How a small binder pairs with a strand of a bacterial Ig-like domain

The most distinctive feature of this site is a tyrosine flanked by two glycines on an exposed strand. The glycines leave the strand's backbone open for a partner strand to pair with, while the tyrosine offers a broad aromatic face. The target is a bacterial Ig-like domain-containing protein from Proteiniclasticum, and the binder is a minibinder of 83 residues. Every structure and every outcome described here is computed, not measured in a laboratory.

Target sequence: MKKKRIVECLCLLTLLLFSGCSGPNQMEPSGELPKPPSSLPLEKEGEEIVEGITMKLVEGTVSPQGLELEFLNTTDREALFGEDFILRKLVQNQYEDLPVVIEGDYGFEDIGYGLPKGEKVLHEVEWVWLYGDLEEGIYQLEKKIILRKEDSGIELLPYYVVFQIGK

Starting binder sequence: NVAKKEIYRLRVRPVGPNQVEVAILAYDEGDEENPEVESVVVTREEADAILERVPDRYLFRLAAMGLTLEEVKEYAEEVFAQQ

Co-folded model of the target and the binder:
């Protein structure tokens, strides 16, 4: 049995597709986010974020083992997300993919979650099985939100949160 | 204000000598026993050409589960191999 996530993780060498790797957030937050280095993350964002669809970190849930996210869809569009996520660490003003602690193939459970209009959806992310406990640092977690197009087809939109482990 | 999660899962199972059902199950968290089901029935030959037979709403749900049509085809072929 082949696992899509392993192939997509290798295809997440999508570094070929990203337009700069700058993070979605500026390095100078207004005080509610961990204070990042002065340089911006390289991940591209703005144009792929849909107004009315948000992913936020639930305050007080960050640990070296995981965190909790809050999704909200206030639009009339059908939206979903899955178990997949990517974790990166800020290193020399760039978010770098973390090495996995698993040898061999791995994957995420084949499961989808709906984002019904106007209702908050909470979702726990646990990463120890894949990345181990996180060391001190500043991190970015990426999740894809899947949106249905008006005509036909889908949009895959990367959403991000930034958080800090340690002091 | 926090909703129960709406959950989507894939099910691939034999339904005849040369037919498998490829289904999306949809249910609320905690109500797994009462899924709504959307499915296609394919033959072995159709599994090779599954891209032409899967509705767009199905593709959307597969993408949400992180699945490609090639992976769905592989699941169907595995089930055929067990028959």
């Amino acid at each position: 049995m082949k696992k899509k996530r392993i192939v997509e993780c290798l295809c997440l060498l999508t570094l070929l597709l990203f337009s700069g790797c700058s993070g979605p957030n500026q390095m100078e937050p207004s005080g509610e986010l961990p204070k990042p280095p002065s340089s911006l993350p390289l991940e591209k964002e703005g144009e792929e974020i849909v107004e009315g669809i948000t992913m936020k970190l639930v305050e007080g849930t960050v640990s070296p083992q995981g965190l909790e996210l809050e999704f909200l869809n206030t639009t009339d569009r059908e939206a979903l997300f899955g178990e997949d996520f990517i974790l990166r660490k800020l290193v020399q003003n760039q978010y770098e993919d973390l090495p996995v602690v698993i040898e061999g193939d791995y994957g995420f459970e084949d499961i989808g979650y709906g984002l019904p209009k106007g209702e908050k959806v909470l979702h726990e992310v646990e990463w120890v099985w894949l990345y181990g406990d996180l060391e001190e640092g500043i991190y970015q977690l990426e999740k894809k939100i899947i949106l249905r197009k008006e005509d036909s087809g889908i949009e895959l939109l990367p959403y991000y949160v930034v958080f800090q482990i340690g002091k | 204000n926090v909703a129960k999660k709406e959950i989507y899962r894939l099910r691939v199972r034999p339904v005849g000598p040369n037919q498998v059902e490829v289904a999306i199950l949809a249910y609320d968290e905690g109500d797994e026993e009462n899924p709504e089901v959307e499915s296609v029935v394919v033959t072995r030959e159709e599994a090779d050409a599954i891209l032409e037979r899967v509705p767009d709403r199905y593709l959307f749900r597969l993408a949400a589960m992180g699945l490609t049509l090639e992976e769905v085809k592989e699941y169907a072929e595995e089930v055929f191999a067990q028959q």

The tyrosine is Y113 of the target, between G112 and G114. In the starting model, the binder's first strand runs alongside it: E6 and Y8 pair backbone to backbone with G114 and G112, I7 lies against Y113, and Y8 covers L80, G112 and Y113. Just before that strand, N1 and A3 pair with the backbone of K120, V2 touches L122, and K5 reaches Y113 and H123. At the strand's far end, R9 forms a salt bridge with E109. The binder's first helix covers a second, greasier area. There F60 sits among the target's L80, I146, L147 and I154, R61 forms a salt bridge with E78, and A64 rests on L80. L67, in the loop after this helix, and Y75, on the second helix, both meet D110. Each step below changes the running best, which at first is this starting design.

Step 1 is A64I, on the first helix. Predicted binding is much weaker, so A64 stays. The alanine rests on the target's L80, whereas the isoleucine holds no lasting contact and the whole pose shifts. F60 loses E78, L80 and I146, while E71 picks up a salt bridge with R148 and a hydrogen bond to S152. The likely reason is size: isoleucine is bulkier than alanine, and the small residue seems to let the helix sit close.

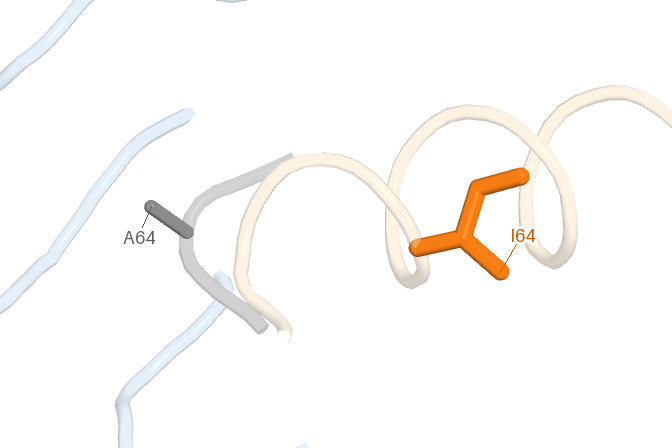
Close-up of A64I, with the old side chain gray, the new one orange and any target residues blue; the old binder is laid onto the new pose, and no target residue is close enough to be drawn. Dashes in these pictures mark polar contacts in a single prediction; only those that persist from model to model count as bonds in the text.

Step 2 is I7L, in the middle of the binder's first strand. The change is dropped, because predicted binding is much weaker. I7 lies against Y113, but with leucine the model no longer settles on a trustworthy arrangement, so there are no new contacts to compare. The two side chains are equally greasy and equal in size, which leaves shape as the probable difference: isoleucine branches next to the backbone, a form that suits strands.

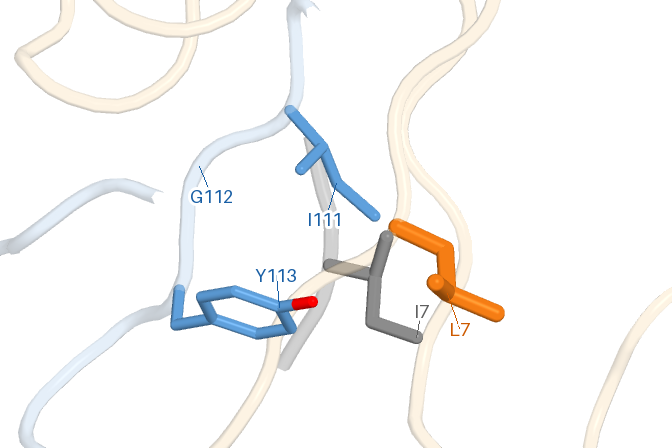
Close-up of I7L, with the variant laid onto the earlier design's pose and the target's I111, G112 and Y113 drawn.

Step 3 makes two changes, A3S near the start of the chain and L67Y in the loop after the first helix. Together they leave predicted binding much weaker, and neither is kept. A3 touches E119 and pairs with K120 through its backbone; S3 instead reaches the backbone of K120 with its side chain. L67 rests on D110, and Y67 adds K2 and a hydrogen bond to D110, but Y75 loses its own hydrogen bond to that same residue. One polar contact may simply have replaced another. The step cannot say which change does more harm.

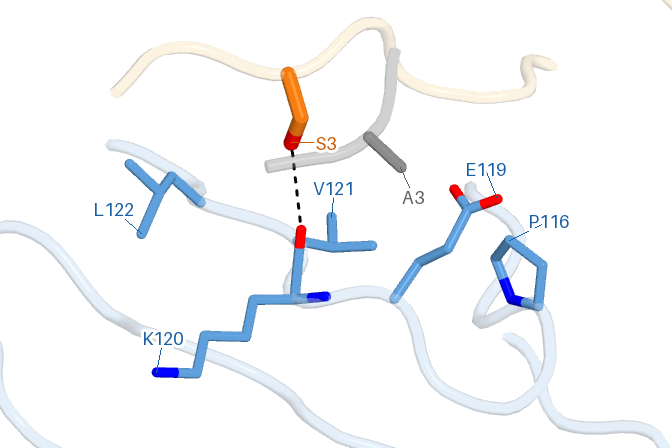
Close-up of A3S, with the target's P116, E119, K120, V121 and L122 drawn.

Step 4 is L67N, a single change in the same loop. Predicted binding is weaker, and the leucine remains. N67 exchanges the greasy contact with D110 for a hydrogen bond to it. That looks like a fair trade on paper, yet it does not pay here, perhaps because asparagine gives up leucine's greasy bulk.

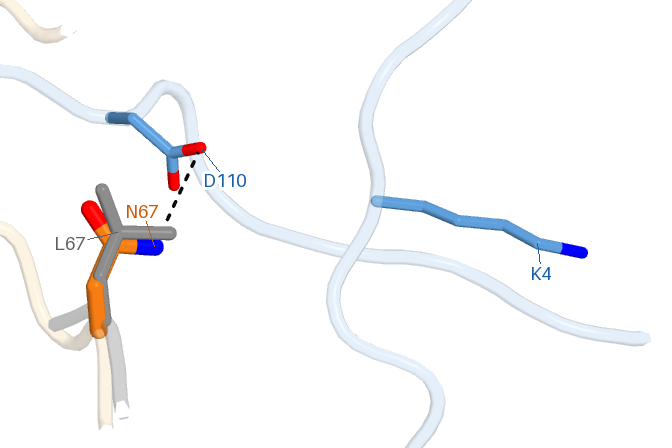
Close-up of L67N, with the target's K4 and D110 drawn.

Step 5 is F60M, at the centre of the first helix's contact area. Predicted binding is stronger, and M60 joins the running best. F60 touches E78, A79, L80, I146, L147, R148 and I154; M60 keeps all of these except A79. The gain therefore does not come from a longer list of contacts. Methionine is greasy like phenylalanine but more flexible, which may help it settle among the uneven side chains there.

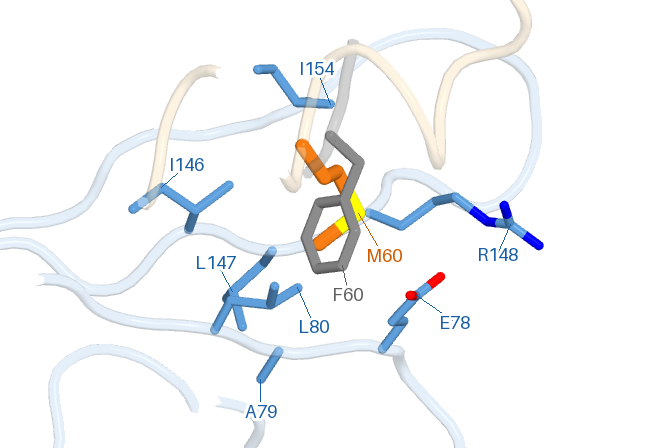
Close-up of F60M, with the old binder laid onto the new pose and the target's E78, A79, L80, I146, L147, R148 and I154 drawn.

Step 6 is L67S, back in the loop after the first helix. Predicted binding is much weaker, and L67 is retained. Leucine rests on D110, while the serine hardly reaches it. Serine is both smaller and more polar, so lost greasy bulk is again the probable cause.

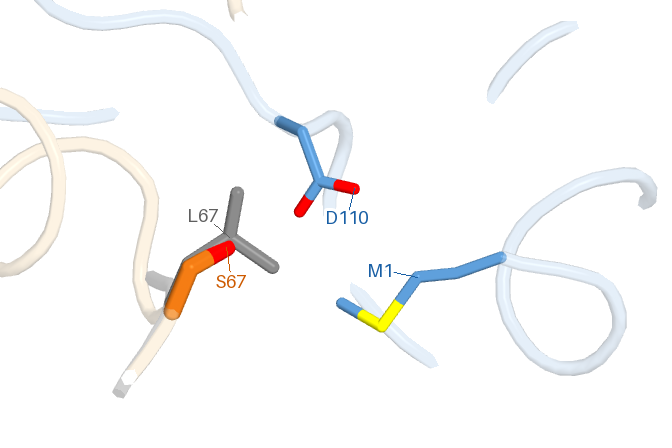
Close-up of L67S, with the target's M1 and D110 drawn.

Step 7 combines E6V, on the first strand, with M60W, on the first helix. Predicted binding is much weaker, and the running best is unchanged. V6 keeps the backbone pairing with G114 but loses the contact with P116. W60 regains A79 and loses L147, and nearby R61 lets go of E78. K5 gains V121 and a hydrogen bond to the backbone of L122, which evidently is not enough. Tryptophan may be too large for its place, but with two changes made together the blame cannot be assigned.

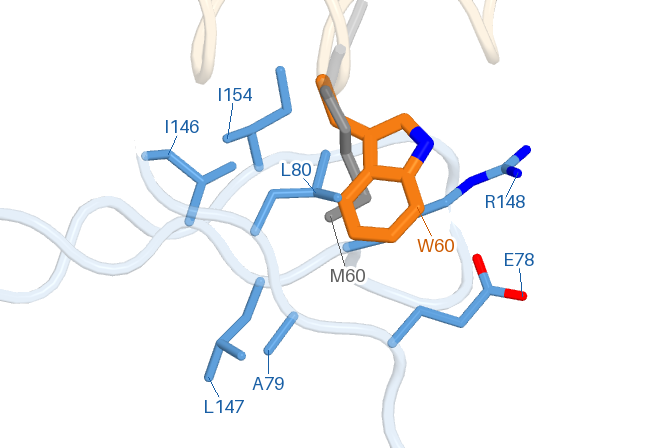
Close-up of M60W, with the target's E78, A79, L80, I146, L147, R148 and I154 drawn.

Step 8 pairs E71F with E74M, both on the second helix. Predicted binding is about the same, so the running best stands. E71 forms a salt bridge with the target's R5, and F71 makes no lasting contact in its place. Position 74 has none before or after. The salt bridge may add little, since losing it costs nothing visible, although a small effect of E74M could be hiding that.

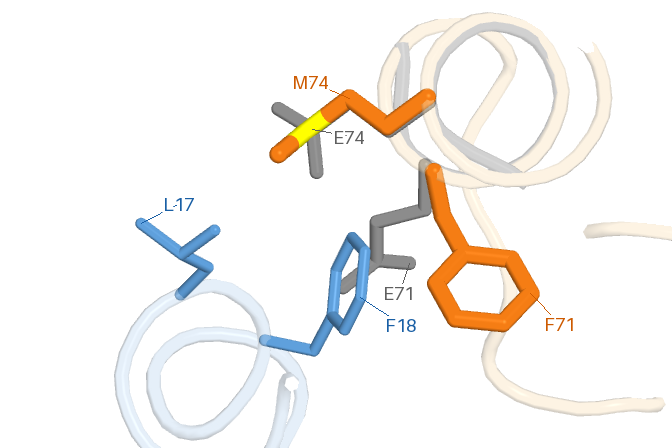
Close-up of E71F and E74M, with the old binder laid onto the new pose and the target's L17 and F18 drawn.

Step 9 joins V2I, near the start of the chain, to R9N, at the far end of the first strand. Predicted binding is much weaker, and both changes are discarded. I2 still rests on L122, as V2 does. R9, which in the running best lies against I111, gives way to an asparagine that only grazes D110 and I111, and the pose shifts. Losing a positive charge close to the acidic E109 and D110 is a plausible cause, though V2I is not cleared by this test.

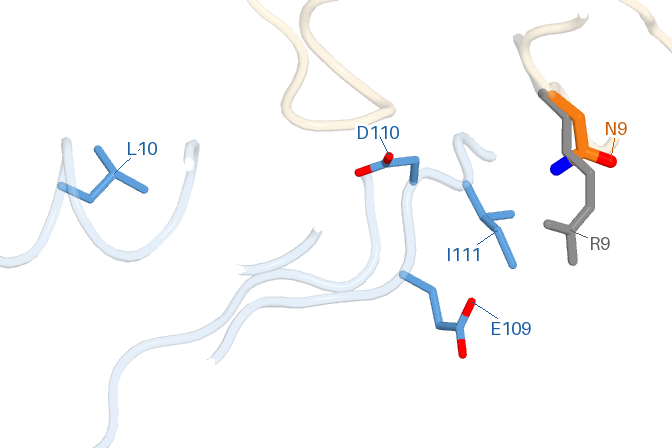
Close-up of R9N, with the target's L10, E109, D110 and I111 drawn.

Step 10 brings together E6K, on the strand, and R61L, on the first helix. Predicted binding is about the same, and neither change is adopted. K6 keeps the backbone pairing with G114 but not the contact with P116. L61 lies on L80, giving up R61's salt bridge with E78; the binder's R57 forms one with E78 instead, and K5 gains V121. That replacement salt bridge may be why the loss at position 61 does not show.

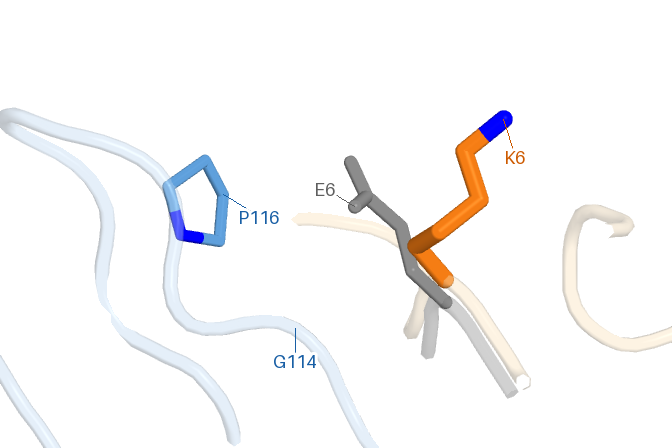
Close-up of E6K, with the target's G114 and P116 drawn.

Step 11 is E6Y, alone. Predicted binding is much weaker, and E6 stays in the running best. The backbone pairing with G114 survives and K5 gains V121, but the neighbouring stretch comes loose: N1 loses its pairing with K120, V2 loses L122 and A3 loses E119. A bulky aromatic ring may disturb the start of the chain.

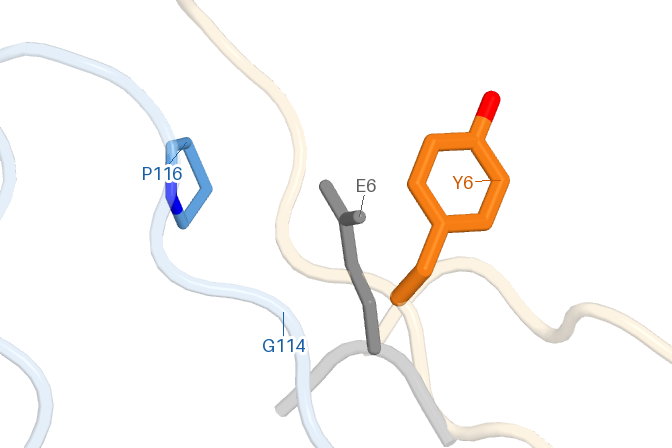
Close-up of E6Y, with the target's G114 and P116 drawn.

Step 12 couples A3T with Y8E, on the first strand. Predicted binding is much weaker, and the running best does not move. T3 holds E119, now with a hydrogen bond as well, but loses the backbone pairing with K120. E8 keeps its backbone pairing with G112, while the tyrosine's contacts with L80 and Y113 disappear. The pose shifts and K5 loses H123. A charged glutamate is a poor match for the greasy and aromatic surface that Y8 covers, though A3T may share the damage.

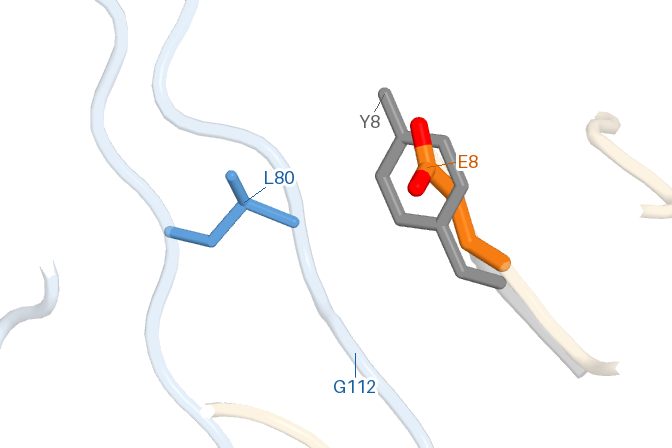
Close-up of Y8E, with the old binder laid onto the new pose and the target's L80 and G112 drawn.

Step 13 changes two neighbours on the first helix, M60S and R61N. Predicted binding is much weaker, and both originals stay. M60 fills the greasy area and R61 bridges to E78; with serine and asparagine there, the model gives no reliable placement of the binder. Both replacements are short and polar, so the helix probably loses much of its grip, but the shares cannot be separated.

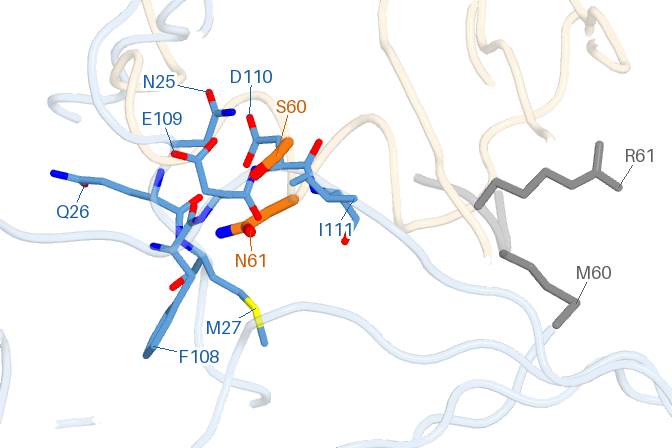
Close-up of M60S and R61N, with the variant laid onto the earlier design's pose and the target's N25, Q26, M27, F108, E109, D110 and I111 drawn.

Step 14 is R9F, alone at the end of the first strand. Predicted binding is much weaker, and the arginine is kept. R9 lies against I111, and with phenylalanine no dependable pose emerges. A greasy ring might have been expected to suit I111, but it carries no positive charge to set against E109 and D110, which is the likelier concern.

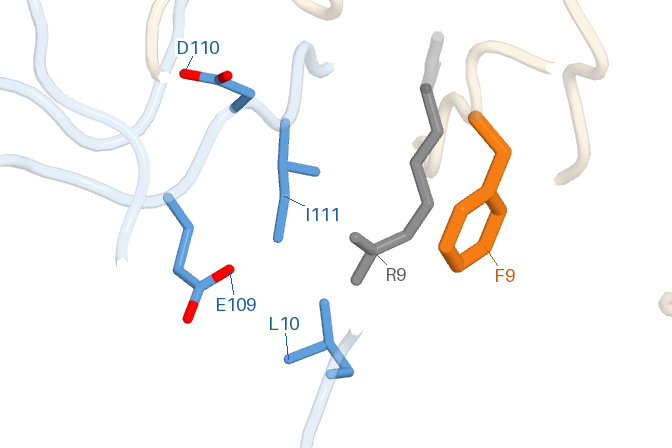
Close-up of R9F, with the variant laid onto the earlier design's pose and the target's L10, E109, D110 and I111 drawn.

Step 15 makes two neighbouring changes, K5R and E6R, where the loop runs into the first strand. Predicted binding is stronger, and both enter the running best. R5 keeps Y113 and the hydrogen bond to H123, and touches V121 rather than packing against H123. R6 holds the backbone pairing with G114 and gives up P116. Arginine's longer side chain may help position 5 reach V121, but the two changes arrive together and the credit stays shared.

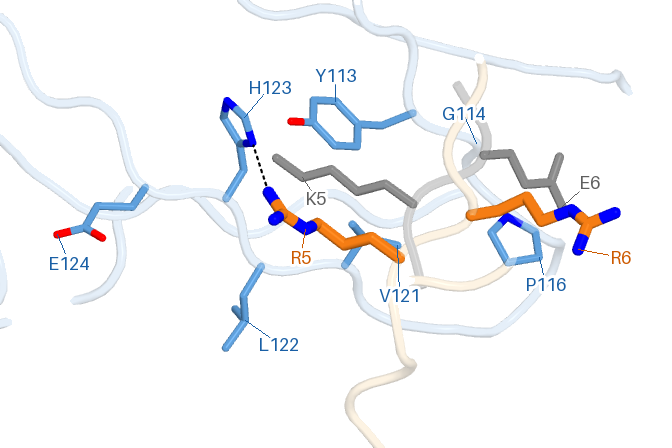
Close-up of K5R and E6R, with the target's Y113, G114, P116, V121, L122, H123 and E124 drawn.

Step 16 combines Y8N, on the strand, with M60Y, on the helix. Predicted binding is much weaker, and neither is kept. N8 retains L80 and the pairing with G112, adding a side-chain hydrogen bond to that glycine's backbone, but it loses Y113. Y60 loses A79, I146 and L147. The pose shifts, R5 leaves V121, D56 loses the backbone of G153, and R61 loses E78. Less greasy contact at both places is a reasonable explanation, without showing which matters more.

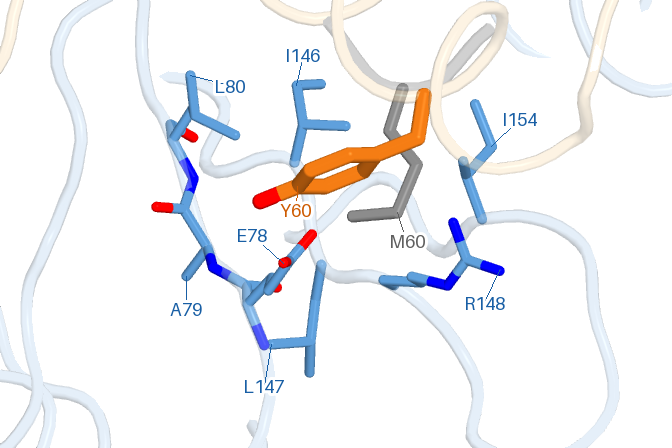
Close-up of M60Y, with the old binder laid onto the new pose and the target's E78, A79, L80, I146, L147, R148 and I154 drawn.

Step 17 joins P55Y, on the first helix, to E71L, on the second. Predicted binding is stronger, and both changes are carried forward. Y55 meets nothing on the target, as P55 did, and L71 only brushes I6. The pose shifts: L59 gains I154, while D56 loses the backbone of G153, R61 loses its salt bridge with E78, and A63 loses I146. These contacts do not account for the improvement, and neither change can be credited alone.

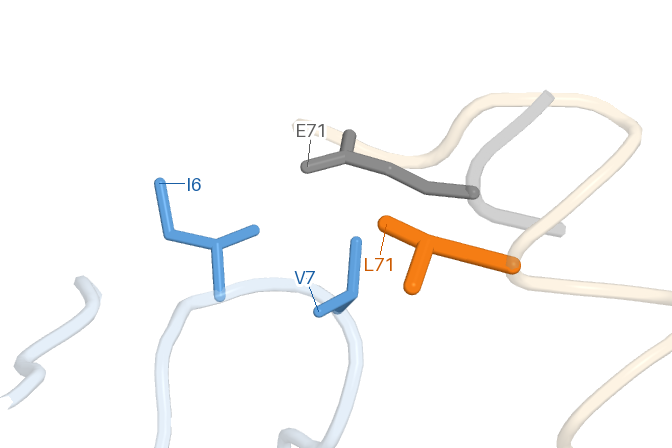
Close-up of E71L, with the target's I6 and V7 drawn.

The best design overall is the one from step 17, with K5R, E6R, P55Y, F60M and E71L. Its predicted binding is far stronger than that of the start, and its modelled interface is confident.

Final binder sequence: NVAKRRIYRLRVRPVGPNQVEVAILAYDEGDEENPEVESVVVTREEADAILERVYDRYLMRLAAMGLTLELVKEYAEEVFAQQ

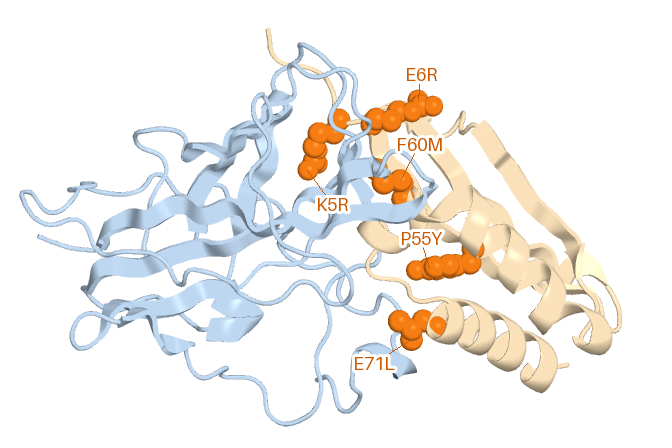
The whole final complex, with the target pale blue, the binder pale orange, and the side chains that differ from the start shown as orange spheres.

What the predictions favor is a binder that meets this target in two places at once. Along the strand around Y113, they favor keeping the backbone pairing with G112, G114 and K120, with isoleucine at position 7 against Y113; even leucine fares badly there. Position 8 seems to want a tyrosine over L80 and Y113, since glutamate and asparagine both appear in much weaker designs, though never alone. Position 9 favors arginine near E109 and D110. Position 6 accepts arginine or lysine in the combinations tried, but not tyrosine, and arginine at position 5 is promising though untested by itself.

On the helix, position 60 favors a flexible, greasy methionine among L80, I146, L147 and I154. Phenylalanine is predicted to be weaker, and tryptophan, tyrosine and serine all occur in much weaker designs, each with another change alongside. Position 64 should stay small against L80, and position 67 should stay leucine, because a polar link to D110 does not make up for its loss. The salt bridge from R61 to E78 looks dispensable, as the final design lacks it. At position 71 glutamate does not seem necessary, but why leucine with Y55 does well remains open. The main things to avoid are bulk at position 64, polar side chains in the greasy area, loss of the positive charge at position 9, and the assumption that a new hydrogen bond repays a lost greasy contact.